Student: The target is 2,3,4,5-tetrahydropyridine-2,6-dicarboxylate N-acetyltransferase: MIYRLGDRAVEIQGEDWFVADSASVMGAVVLMNNASVWFNAVIRGDHELITIGEDSNVQDGAVLHTDPGYKLTLGKGVTVGHKVMLHGCEVGDYSLIGINAVVMNGAKIGKHCIIGANALIPEGKVIPDGSVVMGSPGKVVKEIAEPQKKLLELSAAHYVQNFKRFKKELVVDERFV

The starting minibinder is: MSEEEKQLLNQMRLAAIFIEAFDERHYELIQAGESQERTEEIVIEWLDLMSEAYEAAEAGDEETFNRLVEKIRSS

Here is the predicted structure of the unmutated complex.
Amino acid sequence: MIYRLGDRAVEIQGEDWFVADSASVMGAVVLMNNASVWFNAVIRGDHELITIGEDSNVQDGAVLHTDPGYKLTLGKGVTVGHKVMLHGCEVGDYSLIGINAVVMNGAKIGKHCIIGANALIPEGKVIPDGSVVMGSPGKVVKEIAEPQKKLLELSAAHYVQNFKRFKKELVVDERFV
Amino acid sequence: MSEEEKQLLNQMRLAAIFIEAFDERHYELIQAGESQERTEEIVIEWLDLMSEAYEAAEAGDEETFNRLVEKIRSS
């Protein structure tokens, strides 16, 4: 569901997008072209602006929120994995935030990064472009290789095609109504 | 299927594996209580295998691609 919070309304900047019925997207949120928000995700724009960049996907059960002074910005082709917690941070183009990772206020993740499952990115941490990060607290463990950058880009494109399939094919099964 | 269509299909198959398996595999190691050092070694090796498989797909080397995908799935 997409909600308005008083004068804070969700803005769509694109020709196509997807928000699953069980997702909750509210207030000061921008969804750019081919943005997708999956089942049980929560995007709560009751403070600073939250931007979901072009071709970006917010997977099942992820939570995106902010505090005063901390906007949340996803670049192009960003993948936010299942149950991820993003709070007032920046994530560069084509980065992957792994399952159950946490990214805190003021953190800045570069382009083409891989943030490993269950990683914690502390407040204000700066992760350079092309970093593979693992652990809690997160540490850069290697530089991403060129094939892995291509895989991140193809992965984002895959989720764009997948949401278009869901918009077309996902219907209520009347046997269980 | 043309050689170019096969190469693209294999790249897309590998991207799907990357999406579904990478996070789950990494998360499973953590949940099993594997040490951080050992987990990092395994995940880095897995990412390197993904790179090799991508290069095999790009080169149209079906035999190498299929062998590496089997290794990735069994890791």

Where do they meet?

Tutor: Binder helices 1 and 2 cover target loops around I99 and A117, strands carrying V132, M134, V141 and K142, and a helical stretch from P147 to Q161. All structures and binding changes here are model predictions, not observations. Each round is compared with the parent, the best design so far.

Student: We begin with I44->F in helix 2, where isoleucine rests against target V141 and K142. What happens?

Tutor: Predicted binding is much stronger, and this becomes the parent. F44 keeps those neighbours, and its ring probably covers the valine and the lysine's hydrocarbon stem better. Elsewhere, binder D23 trades its hydrogen bond to target I99's backbone for one to H82.

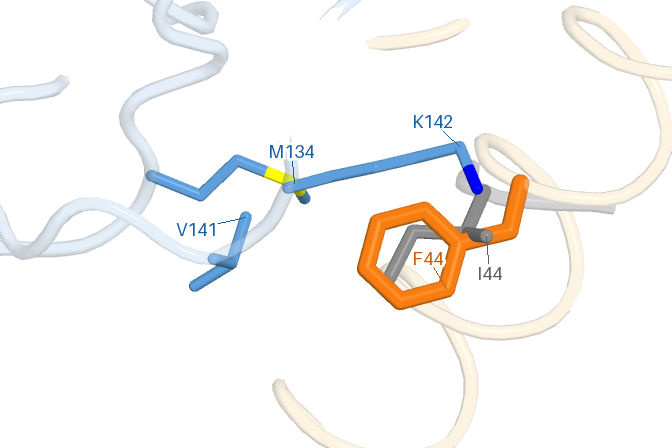
I44->F beside target M134, V141 and K142, with the old side chain gray, the new one orange and target residues blue. Only one of the repeated predictions is pictured each time, with dashes for its possible hydrogen bonds; the text counts only contacts that most of the models share.

Student: What about I72->V in helix 3, which has no steady target contact?

Tutor: It comes out far behind in the prediction. Valine makes no contact either, so the smaller side chain may loosen the binder's own packing.

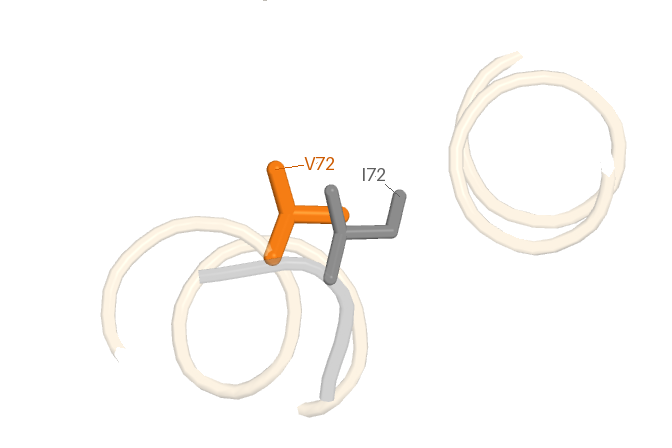
I72->V, with no target residue close enough to draw.

Student: Next are H26->G and E58->M. H26 meets target G116, A117 and M134 and hydrogen-bonds to A117's backbone; E58 has no steady partner.

Tutor: The pair is predicted to weaken binding greatly. G26 only grazes A117, and M58 finds no partner. Glycine gives up the histidine's interactions and may destabilize helix 1, though both replacements could contribute.

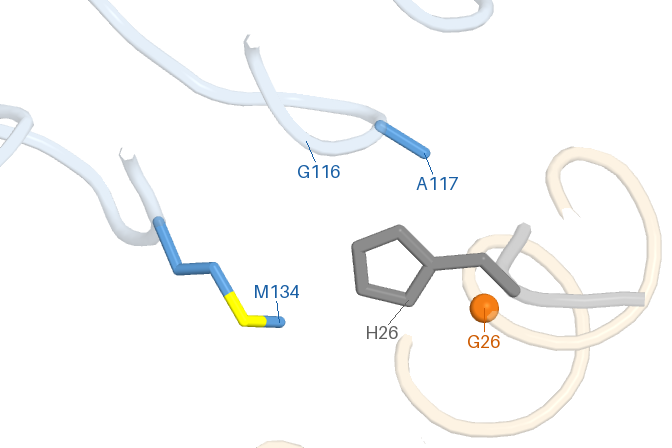
H26->G near target G116, A117 and M134.

Student: And H26->F with F18->T? F18 lies against target I114, L151 and L152.

Tutor: The predicted effect is strongly negative. F26 keeps the histidine's neighbours but cannot make its hydrogen bond, while T18 just brushes L151. Either loss could be responsible.

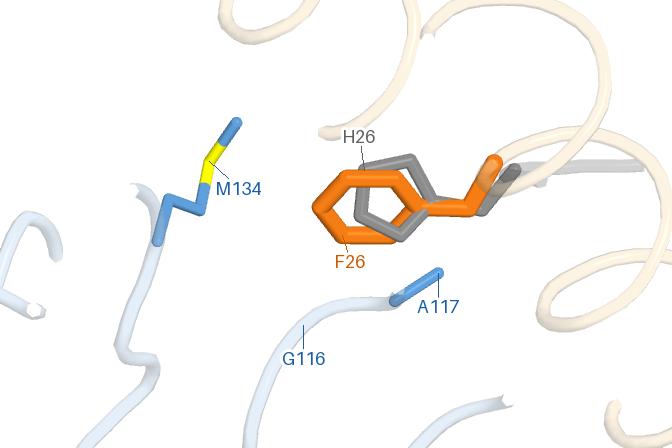
H26->F near target G116, A117 and M134.

Student: What does E58->M do alone, at that position without a steady contact?

Tutor: Predicted binding is weaker. Methionine still finds no partner. Binder D23 loses its bond to target H82, but the contacts offer no clear explanation.

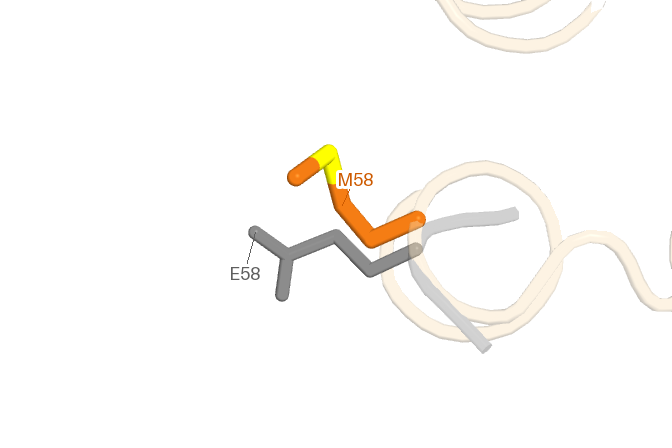
E58->M, with no target residue within drawing range.

Student: Now E58->M comes with T39->L in helix 2, where threonine only skims target M134.

Tutor: This comes out ahead in the prediction and becomes the parent. L39 still skims M134, and M58 brushes target L154. Binder L9, M12 and R13 gain target Q161, A157 and H158 respectively, while F18 loses I114 and L152. Since E58->M alone falls behind, leucine probably makes the difference, perhaps by adjusting how the helices sit.

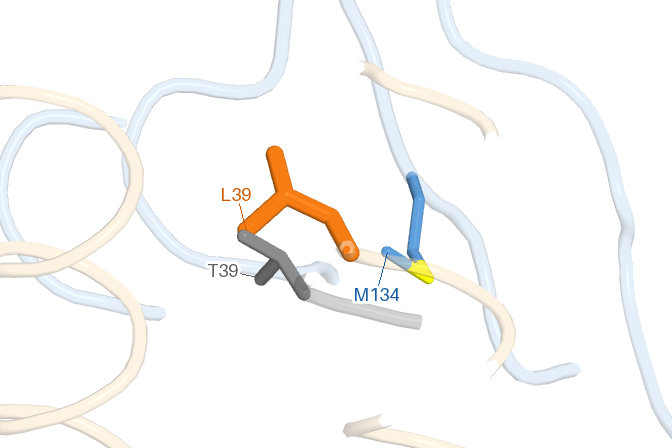
T39->L beside target M134.

Student: S51 in helix 2 touches target P147 and hydrogen-bonds to Q148. How does S51->D fare?

Tutor: Predicted binding is about the same, so the parent stays. Aspartate keeps both interactions and leans on Q148, apparently doing serine's job.

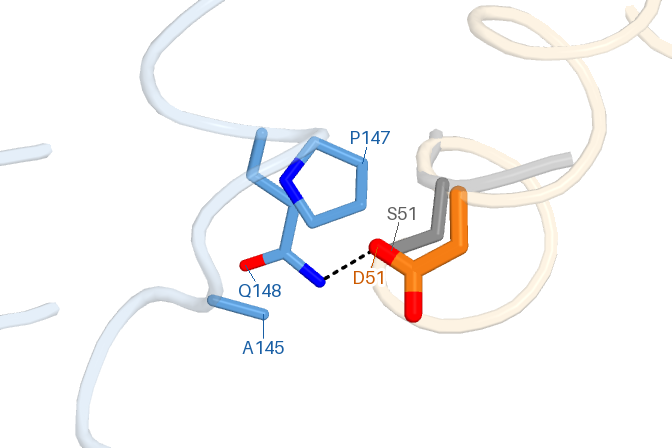
S51->D near target A145, P147 and Q148.

Student: What about S51->L, at that same spot, with E24->F? E24 lies against target I99.

Tutor: They are predicted to weaken binding sharply. L51 touches P147 and Q148 without the hydrogen bond, and F24 has no steady contact. Binder L9, M12 and R13 lose their partners, suggesting a shifted fit that I can't assign to either replacement.

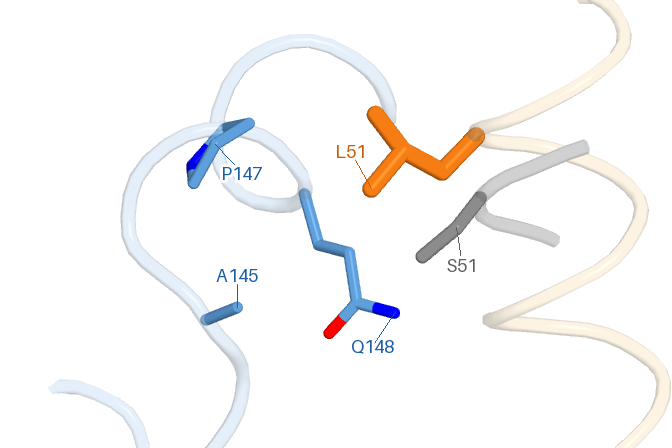
S51->L near target A145, P147 and Q148.

Student: Next are E20->D and E24->K in helix 1. E20 hydrogen-bonds to target Y159, and E24 meets I99.

Tutor: The prediction is essentially level. D20 preserves the bond, while K24 only grazes I99. A shorter acid seems sufficient at 20, and charge may matter little at 24.

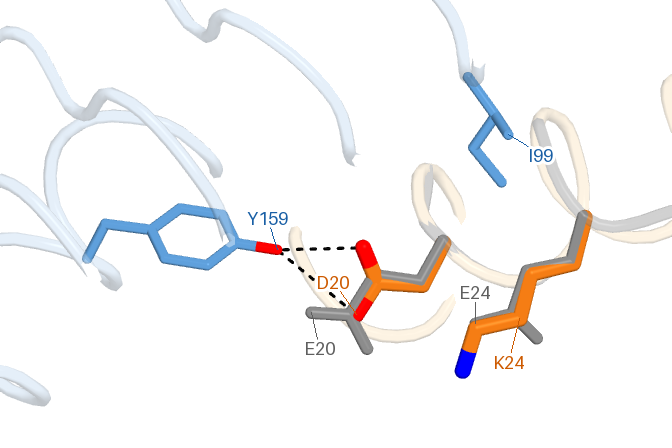
E20->D and E24->K near target Y159 and I99.

Student: And E20->R with L47->K? E20 has that Y159 bond; L47 contacts target V132, K142 and Q148, with a backbone hydrogen bond to Q148.

Tutor: The predicted effect is negative. R20 loses its bond. K47 adds hydrogen bonds to Q148 and the target's E143 backbone, but leaves V132. Those bonds may not repay putting a charge beside K142, though R20 could share the blame.

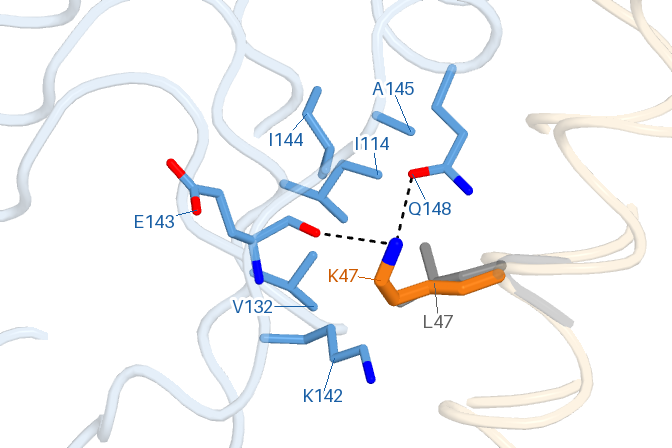
L47->K among target V132, K142, E143 and Q148.

Student: I19 in helix 1 sits against target L96 and S155. What does I19->T do?

Tutor: Predicted binding hardly changes. Threonine keeps both neighbours and hydrogen-bonds to S155, perhaps offsetting its smaller nonpolar surface.

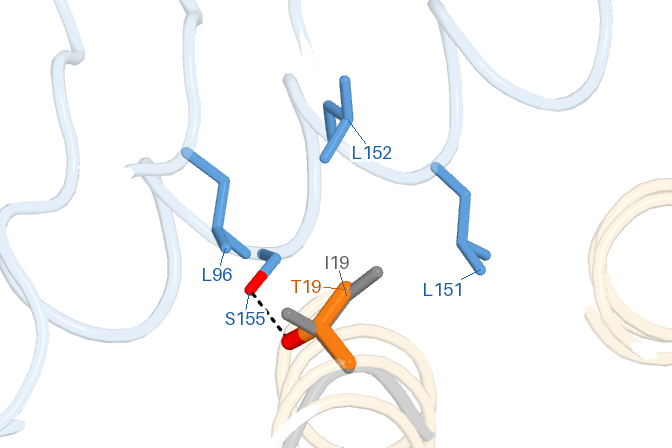
I19->T near target L96, L151, L152 and S155.

Student: Now E40->R and S51->E. E40 rests on target M134 and V141, while S51 has P147 and its Q148 bond.

Tutor: They come out far behind in the prediction. R40 keeps its neighbours, E51 retains only P147, and binder L9, M12 and R13 disengage. Arginine's charge might be unwelcome near target K142, but neither replacement is isolated.

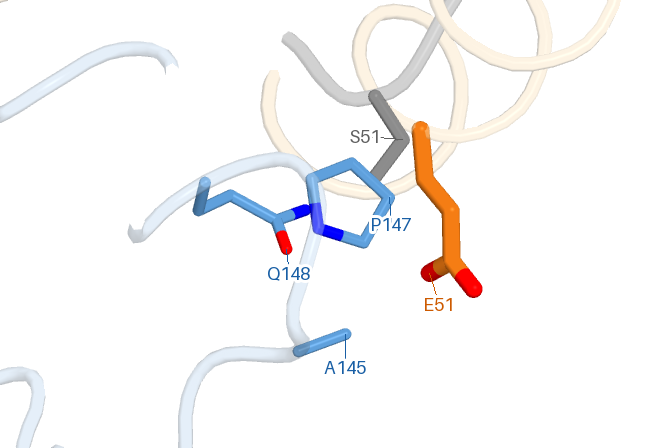
S51->E near target A145, P147 and Q148.

Student: What about S51->W alone, beside P147 and Q148?

Tutor: The predicted effect is neutral. Tryptophan loses the hydrogen bond but spreads across target A145, P147 and Q148. Added surface may compensate, so that bond seems dispensable.

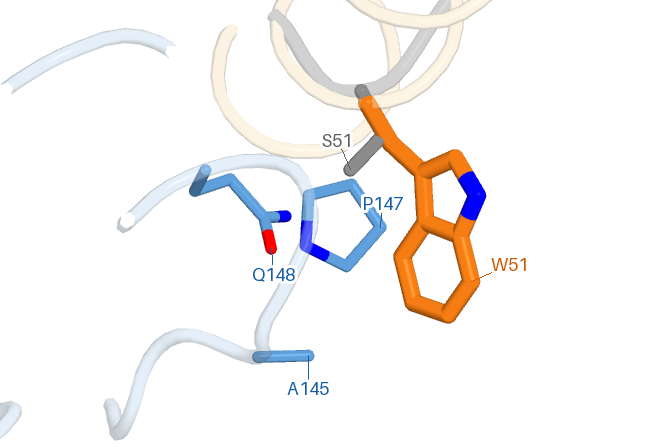
S51->W beside target A145, P147 and Q148.

Student: I30 in helix 1 contacts target A117 and N118. How about I30->M?

Tutor: Predicted binding stays much the same. Methionine keeps only N118, suggesting that this position needs no exact fit.

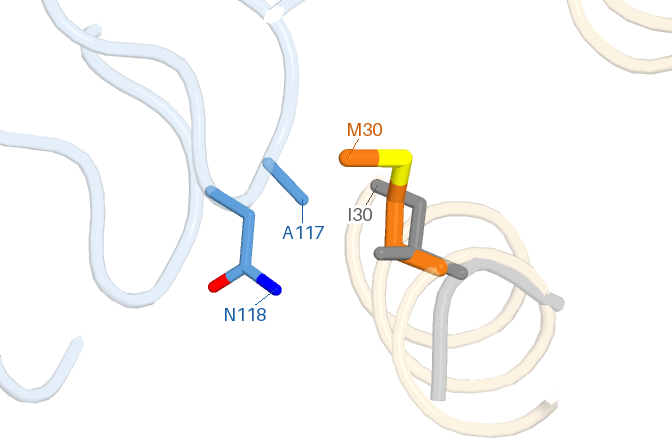
I30->M near target A117 and N118.

Student: And E24->A, at the position against target I99?

Tutor: It ties with the parent in the prediction. Alanine scarcely reaches I99, so the glutamate's contact probably contributes little.

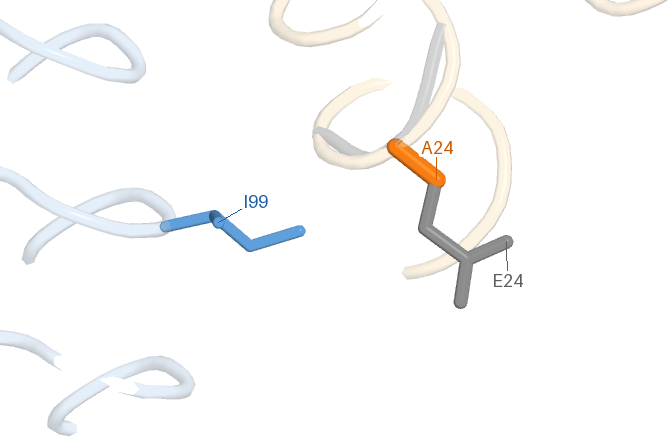
E24->A near target I99.

Student: Next come R13->S and A53->T. R13 leans on target H158, and A53 brushes L151.

Tutor: There is no appreciable predicted change. S13 almost lets go of H158, while T53 and binder I19 settle against L151. The effects may cancel, or both be small.

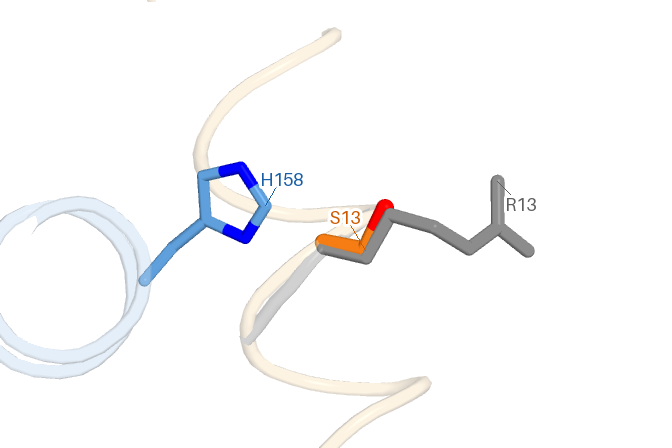
R13->S near target H158.

Student: What about Q31->G in helix 1? Glutamine only grazes target N118.

Tutor: Predicted binding is far weaker. G31 has no steady contact, and binder L9, M12 and R13 lose theirs, although F18 regains target I114 and L152. Glycine's flexibility may unsettle the helix and shift its fit.

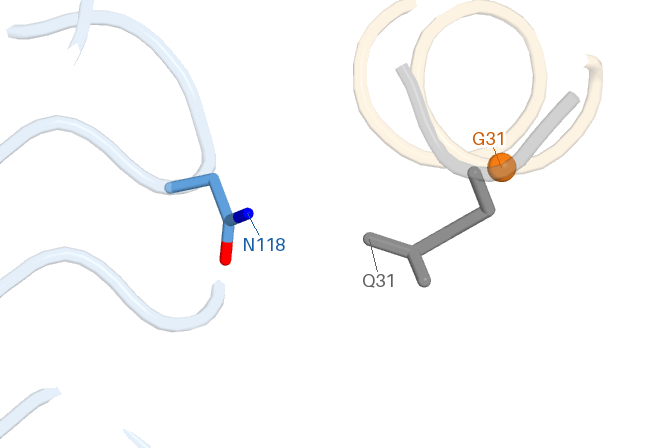
Q31->G near target N118.

Student: Which design is best overall?

Tutor: The one carrying I44->F, T39->L and E58->M. Its interface is confidently modelled, and its predicted binding is much stronger than the start's: MSEEEKQLLNQMRLAAIFIEAFDERHYELIQAGESQERLEEIVFEWLDLMSEAYEAAMAGDEETFNRLVEKIRSS

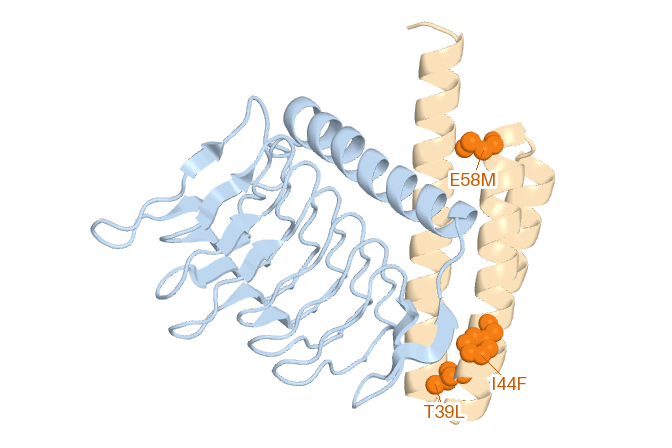
The final complex, with the target pale blue, the binder pale orange and side chains that differ from the start as orange spheres.

Student: So what does this target want from a binder?

Tutor: The predictions favor an aromatic ring at binder position 44, over target V141 and K142, and leucine at 39, tested only alongside M58. Nonpolar F18, L47, M50 and Y54 cover the target from V132 to the helix around L151. Polar H26 and D23 bond to the target backbone at A117 and I99, and an acid at 20 reaches Y159. The support for keeping F18, H26, L47 and that acid comes from paired replacements, and D23, M50 and Y54 are untested.

There is room for threonine at 19, methionine at 30, alanine at 24, and aspartate or tryptophan at 51, with no predicted gain. The predictions disfavor glycine in helix 1, shrinking I72, and the pairs that put positive charge at 40 or 47. Even residues that hardly meet the target deserve care, probably because they hold the binding helices in place.